Interviewer: The target is a YbgC/FadM family acyl-CoA thioesterase from Pseudomonadota, with this sequence: MANVLKKFTYQTKIYYEDTDAGGIVYYANYLKYFERARTELIYSFGYNHKELNDKFDIKIVVHKFSITYKKPIFFEDKIIVESFVRDVSNLRIEMAQNVLRDKEVLAEAMVELVTIDNMGKPKIIPEDLKVKLSSCIQLKT

The starting minibinder is: QRHLRIRISSDGSRFELEVEFDGVRLTARRDADGDIHAPIEFPFRPDDDEARAPPVSPDLAAAVMAAFQAAADFVRFQDDDRAAARLERVLS

Predicted starting complex, target first:
């Protein structure tokens, strides 16, 4: 029995500033699109990074990140970043993220996030946020 | 501390670059299908009792982004003098 992961989407357009002279998006900019998509996911649960830091003394940071680049993103493309929460523990959030143009997968990523306090020590995710993240991991009949 | 390792497969179809700086380990490789794989690992080990995330600074973030771009370009274009020079600047 396999989990069906809730899909979160973030859509954006590609401008000249995103691309090299040949109209191809710099590989490093993919990190920005993935990060923005993760931020939108956090917003959808009623949180933001400033509130997490100021009210809860929590920062969400990347521990591991891997990208598989399959096809380039071009100037004026409309892309969708899909994000899926794969696993949640007290200190870690595991996510899969994909970049698509229409239905074509351009890049795939795996991200491991950890929660830390302002001193940089691991800190347990607020229970409410953990429950909301965990609800994205569902079995489907 | 910064250093660079480069590996090229014996058949020349795959190209692998390994970069390490300030505890950040980044690798980039191109497989036989032309896909570029670029894992990155930060030095933080959250399960360690004494673990502490390194300080985040704009200079570190910029260096990570520049190194990532240069490594991916180097792997993608193989022997491109521009990509190699860019990577060397970031690592120096």
């Amino acid at each position: 029995m396999a989990n069906v992961l809730k899909k979160f989407t973030y859509q954006t357009k590609i401008y000249y500033e995103d691309t090299d002279a040949g109209g191809i998006v710099y590989y490093a900019n993919y990190l920005k699109y993935f990060e923005r998509a993760r931020t939108e996911l956090i917003y959808s649960f009623g949180y933001n990074h400033k509130e997490l830091n100021d009210k809860f003394d929590i920062k969400i940071v990347v521990h591991k990140f891997s990208i598989t680049y399959k096809k380039p993103i071009f100037f004026e493309d409309k892309i969708i970043v899909e994000s899926f929460v794969r696993d949640v523990s007290n200190l870690r959030i595991e996510m899969a993220q994909n970049v698509l143009r229409d239905k074509e997968v351009l890049a795939e990523a795996m991200v491991e996030l950890v929660t830390i306090d302002n001193m940089g020590k691991p800190k347990i995710i607020p229970e409410d946020l953990k429950v909301k993240l965990s609800s994205c991991i569902q079995l489907k009949t | 501390q910064r250093h660079l390792r480069i590996r090229i497969s014996s058949d020349g179809s795959r190209f692998e670059l390994e970069v390490e700086f300030d505890g950040v380990r980044l690798t980039a490789r191109r497989d036989a299908d032309g896909d570029i794989h670029a894992p990155i690992e930060f030095p933080f080990r959250p399960d360690d009792d004494e673990a502490r995330a390194p300080p985040v600074s704009p200079d570190l973030a910029a260096a990570v982004m520049a190194a990532f771009q240069a490594a991916a370009d180097f792997v993608r274009f193989q022997d491109d003098d521009r990509a190699a020079a860019r990577l060397e600047r970031v690592l120096s």

Designer: Every structure and outcome here is a computed prediction, and none rests on measurement.

Interviewer: The first step is D35S with H37Q. My colleague expects poorer binding. Do you?

Designer: Yes, predicted binding is far poorer. On the binder's fourth strand, Asp35 forms a salt bridge with target Lys70, and His37 hydrogen-bonds to target Thr68. Serine lacks the charge for that bridge, which may matter, but the variant has no reliable pose to inspect.

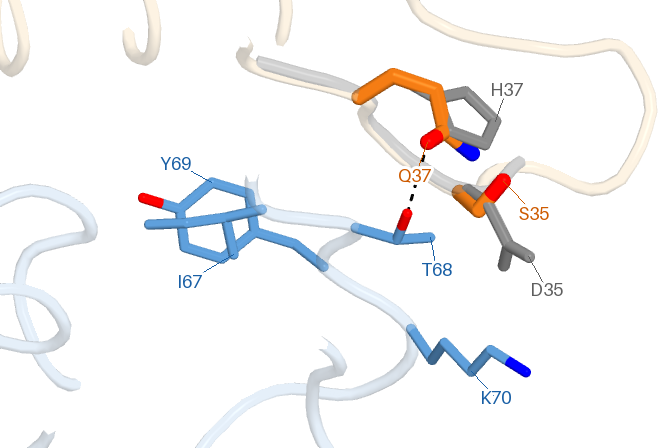
D35S and H37Q beside target Thr68 and Lys70, with old side chains gray, new ones orange and target residues blue. In every panel, a dashed line is a polar contact in that particular model; the discussion ignores those that don't recur across predictions.

Interviewer: True or false: a variant with R52K, Q69H and A72G binds about as well as the incumbent, our best design so far.

Designer: False; it should bind far worse. The binder's loop residue Arg52 touches target Lys121. From its helix, Gln69 hydrogen-bonds to the backbone of target Tyr27 and Ala28, while Ala72 rests against that tyrosine. The variant cannot be placed with confidence; histidine may miss those bonds, and glycine may loosen the helix.

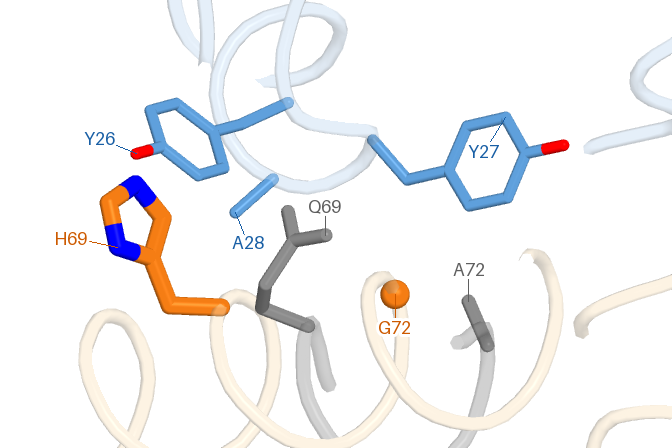
Q69H and A72G near target Tyr26, Tyr27 and Ala28.

Interviewer: Would I40Y with F42Y make a stronger or weaker binder?

Designer: Much weaker, by prediction. Binder Ile40 lies against target Phe65, and binder Phe42 against target Val62 and His63, both with backbone hydrogen bonds. No convincing complex emerges. Added bulk might disturb the strand pairing, but this step cannot separate the tyrosines.

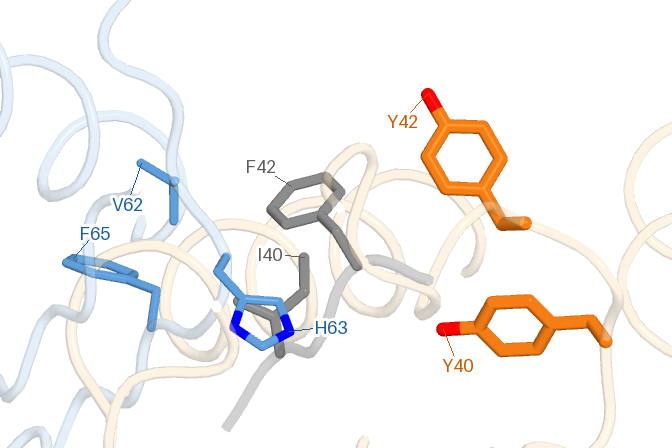
I40Y and F42Y laid onto the earlier pose, with target Val62, His63 and Phe65.

Interviewer: Is binding gained or reduced with P39D and D48P?

Designer: Predicted binding is gained, and both changes enter the incumbent. Binder Pro39 only touches target Ser66, whereas Asp39 also hydrogen-bonds to it. Removing proline may favor a regular strand too. Binder loop position 48 has no lasting target contact either way, though an indirect contribution is possible.

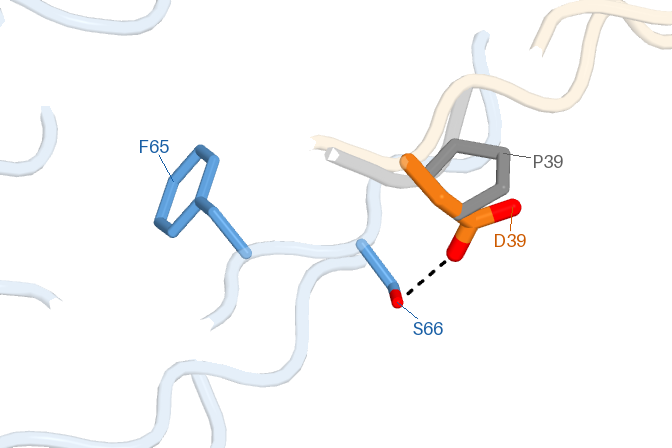
P39D beside target Phe65 and Ser66.

Interviewer: Might P46V with A51Q be expected to bind more poorly?

Designer: No, binding should be similar, so the incumbent stays. In the binder's loop, Pro46 meets target Pro122, while Val46 only grazes target Gly120. Binder Ala51 brushes target Met119, and Gln51 finds no steady partner. The hydrogen bond to target Ser66 also disappears, suggesting it is dispensable.

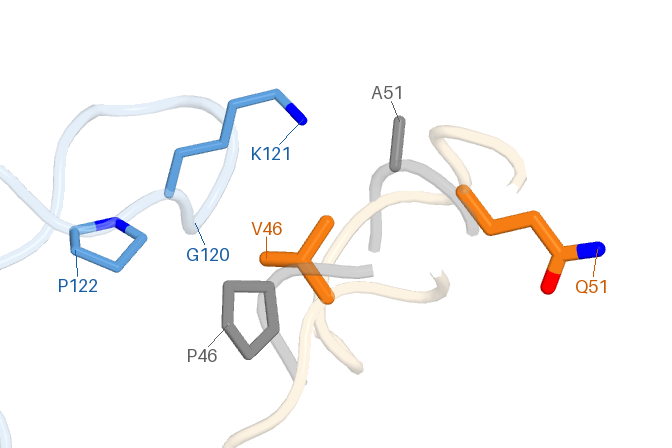
P46V and A51Q near target Gly120, Lys121 and Pro122.

Interviewer: My colleague thinks I36R, A38G and F42H together weaken binding. What is your opinion?

Designer: The prediction agrees, by a wide margin. Binder Ile36, Ala38 and Phe42 form backbone bonds with target Tyr69, Ile67 and His63, and the isoleucine nestles against target Tyr27 and Tyr69. The variant has no dependable pose. A charge among those rings, or a flexible glycine in the strand, could be responsible.

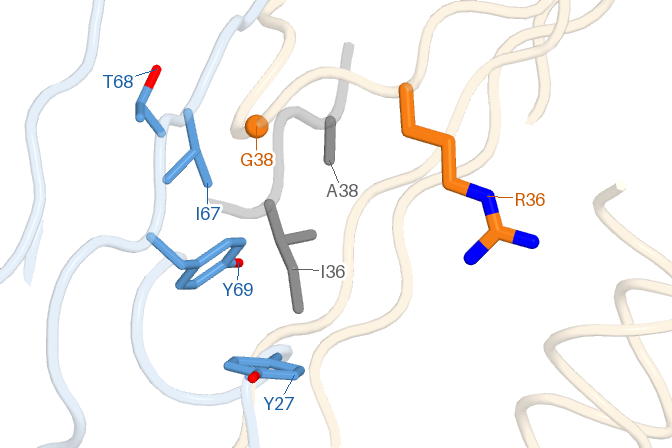
I36R and A38G laid onto the earlier pose, with target Tyr27, Ile67 and Tyr69.

Interviewer: True or false: D39Y, P46N and F68L leave binding about equal.

Designer: False; predicted binding is far better, and all three carry forward. Binder Tyr39 gives up the hydrogen bond but lies across target Lys64 and Ser66, while binder Asn46 lets go of target Pro122. On the binder helix, Phe68 meets target Leu31, Ile67 and Tyr69; Leu68 meets target Ala28 and Leu31. Binder Ala51 and Ala53 also gain contact with target Pro122 and Ile116. The smaller leucine may seat the helix better, but no change is isolated.

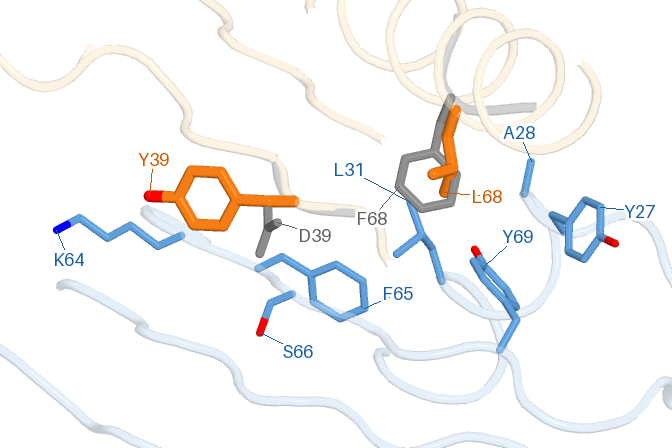
F68L and D39Y with target Ala28, Leu31, Lys64 and Ser66.

Interviewer: With A53F and P54G, would you call the binder stronger or weaker?

Designer: Neither; it is modelled as comparable, and the incumbent stays. Binder Phe53 keeps alanine's contacts with target Ile116 and Gly120 and reaches target His63 and Val114. However, binder Phe44 loses His63, so the ring may just trade contacts. Binder position 54 has no steady partner before or after.

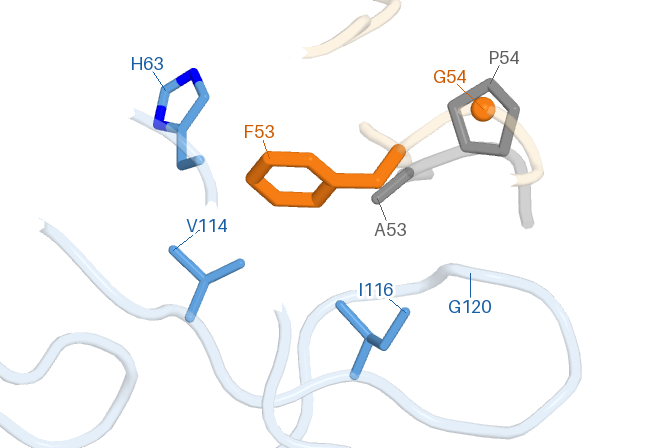
A53F and P54G with target His63, Val114, Ile116 and Gly120.

Interviewer: Do E41D and F42Y raise or reduce binding?

Designer: Neither; predicted binding is about unchanged, and they are not kept. Binder Asp41 still touches target Lys64, and binder Tyr42 preserves phenylalanine's contacts with target Val62 and His63. That tolerance points toward I40Y as the trouble in the earlier tyrosine pair, although the background differs.

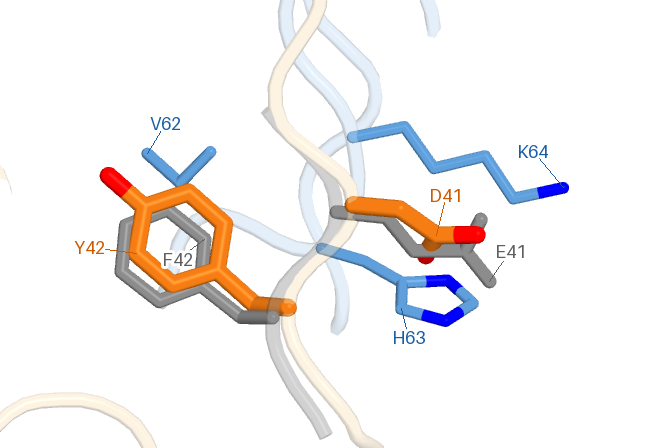
F42Y and E41D beside target Val62, His63 and Lys64.

Interviewer: Might E41Q, F42R and Q69R give poorer binding?

Designer: Yes, far poorer binding is expected, with no trustworthy pose. The binder loses Glu41's negative charge beside target Lys64, and arginines replace both the ring against target Val62 and the glutamine bonded to the target backbone. Added positive charge may suit this lysine-bearing surface badly.

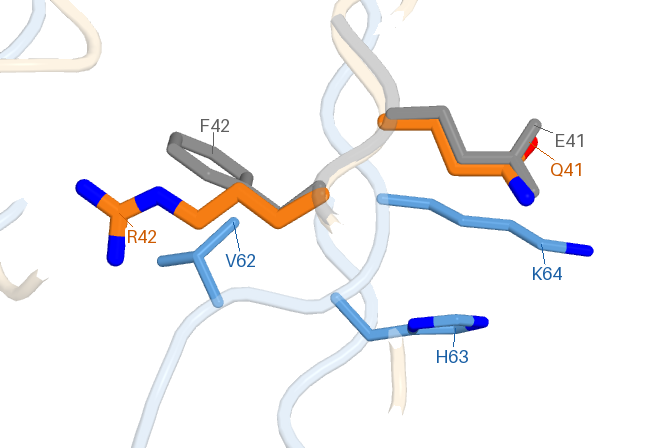
F42R and E41Q beside target Val62, His63 and Lys64.

Interviewer: Is it true, as my colleague thinks, that A38K, A53E and Q69M weaken binding?

Designer: Yes, the predicted loss is large, and the variant's placement is uncertain. Long charged side chains replace the binder's alanines beside target Ile67 and Ile116, and methionine cannot reproduce glutamine's hydrogen bonds to target Tyr27 and Ala28. Any of these could contribute.

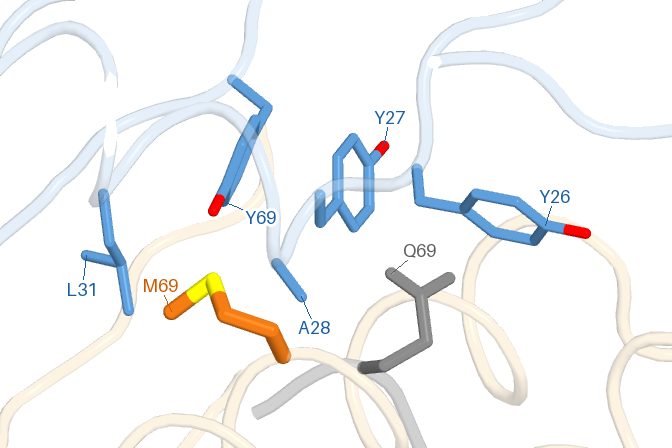
Q69M near target Tyr26, Tyr27 and Ala28.

Interviewer: Suppose I claim that A38F with F42L matches the incumbent. True or false?

Designer: False; computed binding is far worse. Binder Phe38 keeps the backbone bond to target Ile67 and adds contact with target Tyr69. Binder Leu42 keeps its backbone bond to target His63 but no longer rests against it, and binder Tyr39 leaves target Ser66. Perhaps the new ring disturbs the fit along the strand, though leucine may share the blame.

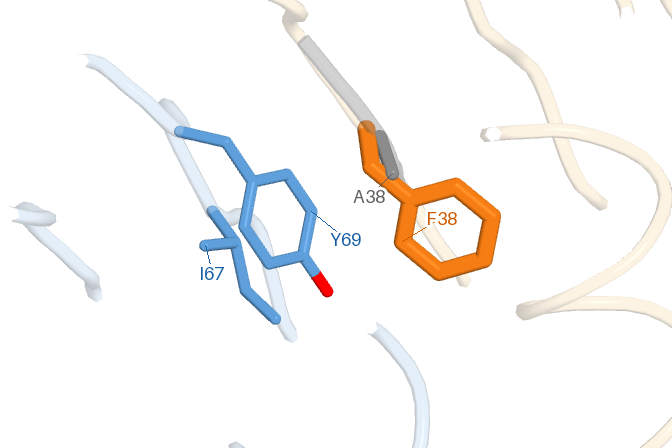
A38F beside target Ile67 and Tyr69.

Interviewer: If A53F and A72V are made, is the binder stronger or weaker?

Designer: Comparable in the prediction, so neither is kept. Binder Phe53 adds target His63, Val114 and Pro122 to its contacts, and binder Val72 adds target Tyr69. Meanwhile binder Ile36 loses target Tyr27, and binder Phe42 and Phe44 no longer lean on His63. The larger side chains seem to displace their neighbors.

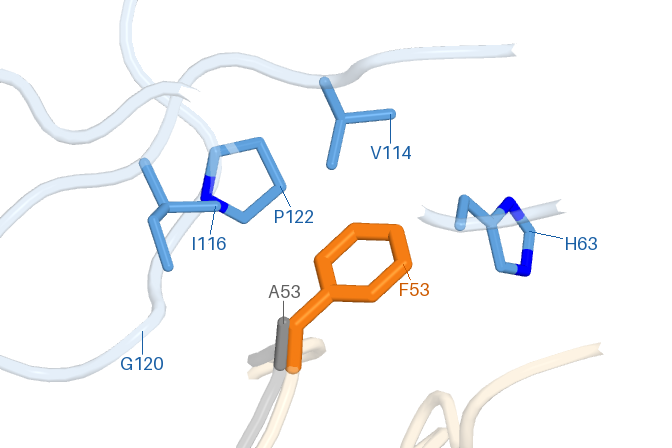
A53F with target His63, Val114, Ile116 and Pro122.

Interviewer: Is binding gained or reduced with Y39D, A53F and M65L?

Designer: It should be about level, and the incumbent stands. Binder Asp39 regains the hydrogen bond to target Ser66 but leaves target Lys64, while binder Phe53 again reaches further. On the binder helix, Leu65 retains target Ala28 and Leu31 but loses methionine's contact with target Lys32. Tyrosine at 39 thus looks nonessential, unless the other changes compensate.

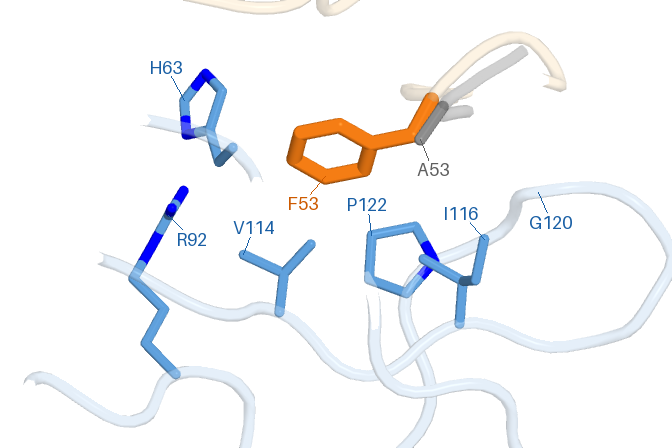
A53F with target His63, Arg92, Val114 and Ile116.

Interviewer: Should we expect poorer binding from D35S, E41H and Q69M?

Designer: Yes, much poorer in the prediction, which gives no credible pose. The binder loses its acidic groups beside target Lys70 and Lys64, along with the amide that bonds to the target helix. Lost polar pairing is a plausible cause.

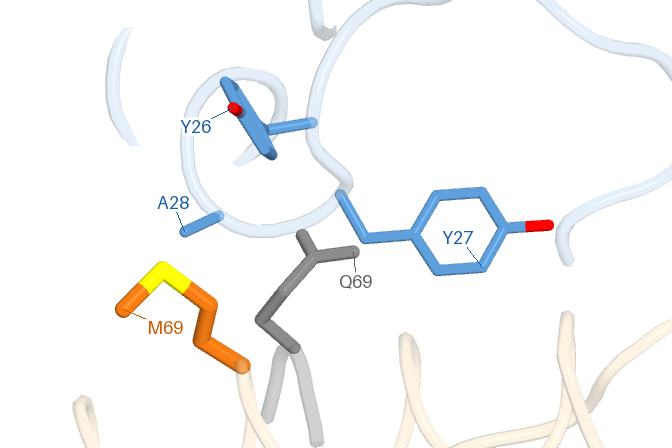
Q69M beside target Tyr26, Tyr27 and Ala28.

Interviewer: My colleague suspects that Y39K, L68M and Q69R lower binding. Do you agree?

Designer: Yes, modelled binding falls sharply. Binder Lys39 keeps target Ser66 but loses target Lys64. Binder Met68 only skims target Ala28 and Tyr69, without leucine's contact with target Leu31. Binder Arg69 touches target Tyr26 but lacks glutamine's hydrogen bonds. Both strand and helix appear less well seated.

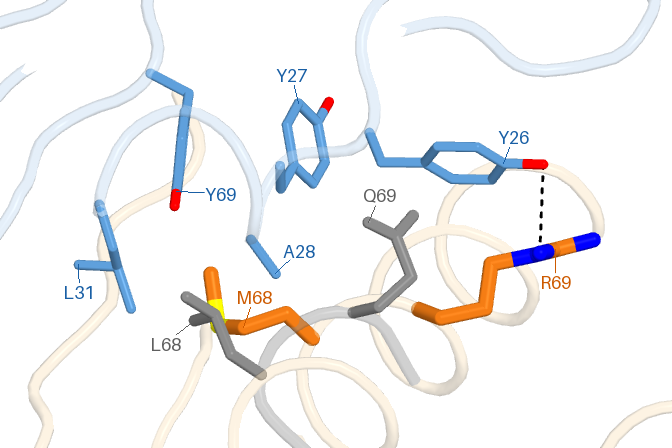
L68M and Q69R with target Tyr26, Ala28, Leu31 and Tyr69.

Interviewer: Would I36V, E41K and Q69M leave the binder stronger or weaker?

Designer: Far weaker, as predicted, and the pose shifts. Binder Val36 preserves isoleucine's contacts with target Tyr27 and Tyr69. But binder Lys41 puts a positive charge close to target Lys64, and binder Met69 touches target Ala28 without the hydrogen bonds. Those two changes seem the likelier causes.

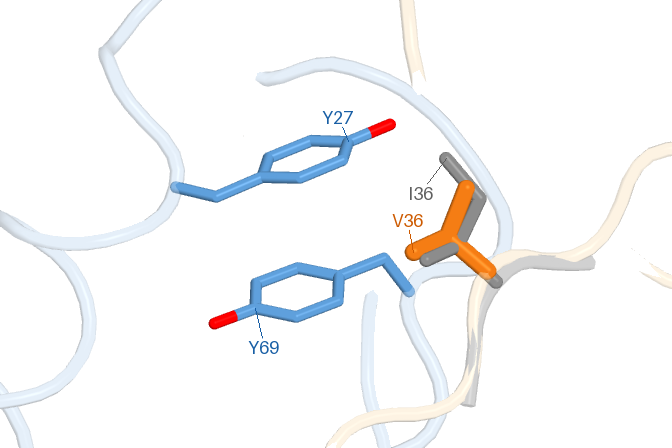
I36V beside target Tyr27 and Tyr69.

Interviewer: Does binding rise or fall with F44P, A51N and M65L?

Designer: Predicted binding falls a long way. Binder Phe44 sits against target His63, Val114 and Pro122, whereas proline scarcely reaches His63. Binder Asn51 exchanges target Pro122 for a glancing contact with target Lys121, and binder Leu65 again loses target Lys32. Since M65L is tolerated in another combination, I suspect the loop changes.

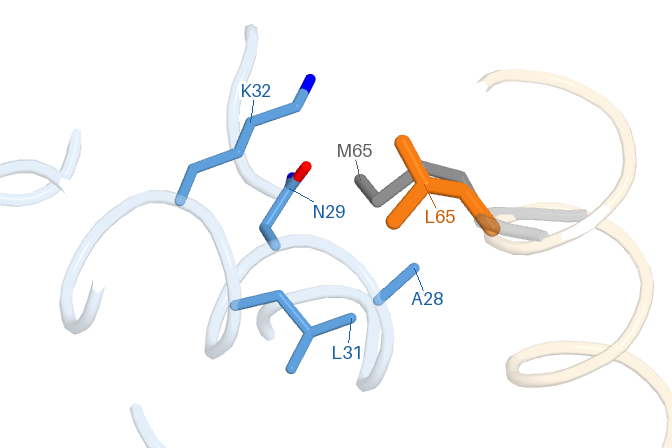
M65L with target Ala28, Asn29, Leu31 and Lys32.

Interviewer: Might the variant with Y39E, I40R and Q69I bind more poorly?

Designer: Yes, it is expected to bind far more poorly, and no clear pose emerges. Glutamate replaces the binder's ring over target Lys64 and Ser66, arginine replaces its hydrophobic contact with target Phe65, and isoleucine's side chain cannot hydrogen-bond to the target helix. Their separate effects are unknown.

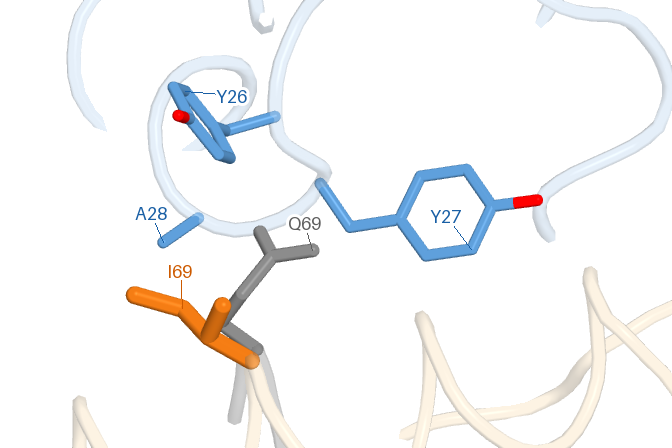
Q69I beside target Tyr26, Tyr27 and Ala28.

Interviewer: Which design is best overall?

Designer: The incumbent from step seven, carrying P39Y, P46N, D48P and F68L relative to the start. It is predicted to bind far better than the starting design, with a confidently modelled interface.

Its sequence is: QRHLRIRISSDGSRFELEVEFDGVRLTARRDADGDIHAYIEFPFRNDPDEARAPPVSPDLAAAVMAALQAAADFVRFQDDDRAAARLERVLS

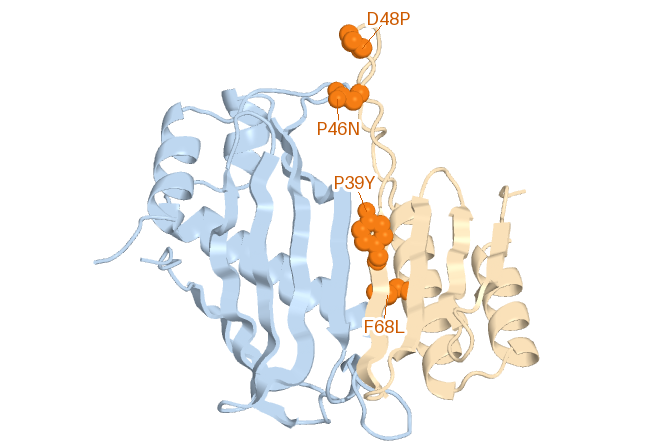
The final complex, with the target pale blue, the binder pale orange and side chains that differ from the start as orange spheres.

Interviewer: What does this target want from a binder?

Designer: The predictions favor a strand and adjoining loop whose positions 36, 38, 40 and 42 pair with the backbone of target Tyr69, Ile67, Phe65 and His63. On the binder, they favor aliphatic side chains at 36 and 40, alanine at 38, phenylalanine or tyrosine at 42, and acids at 35 and 41 beside the target's lysines. Position 39 accepts tyrosine or aspartate.

On the binder helix, they favor methionine or leucine at 65 and leucine at 68, against target Ala28 and Leu31, with glutamine at 69 bonding to the target backbone. Every variant replacing that glutamine fares far worse, though always alongside other changes. In the binder loop, they favor Phe44 against target His63, Val114 and Pro122, while extra bulk at 53 brings no evident gain.

Because the changes come in groups, these preferences are inferences. With that caution, the predictions favor avoiding positive charge along the pairing strand, large side chains at 38, tyrosine at 40, and the loss of binder Phe44 or Gln69.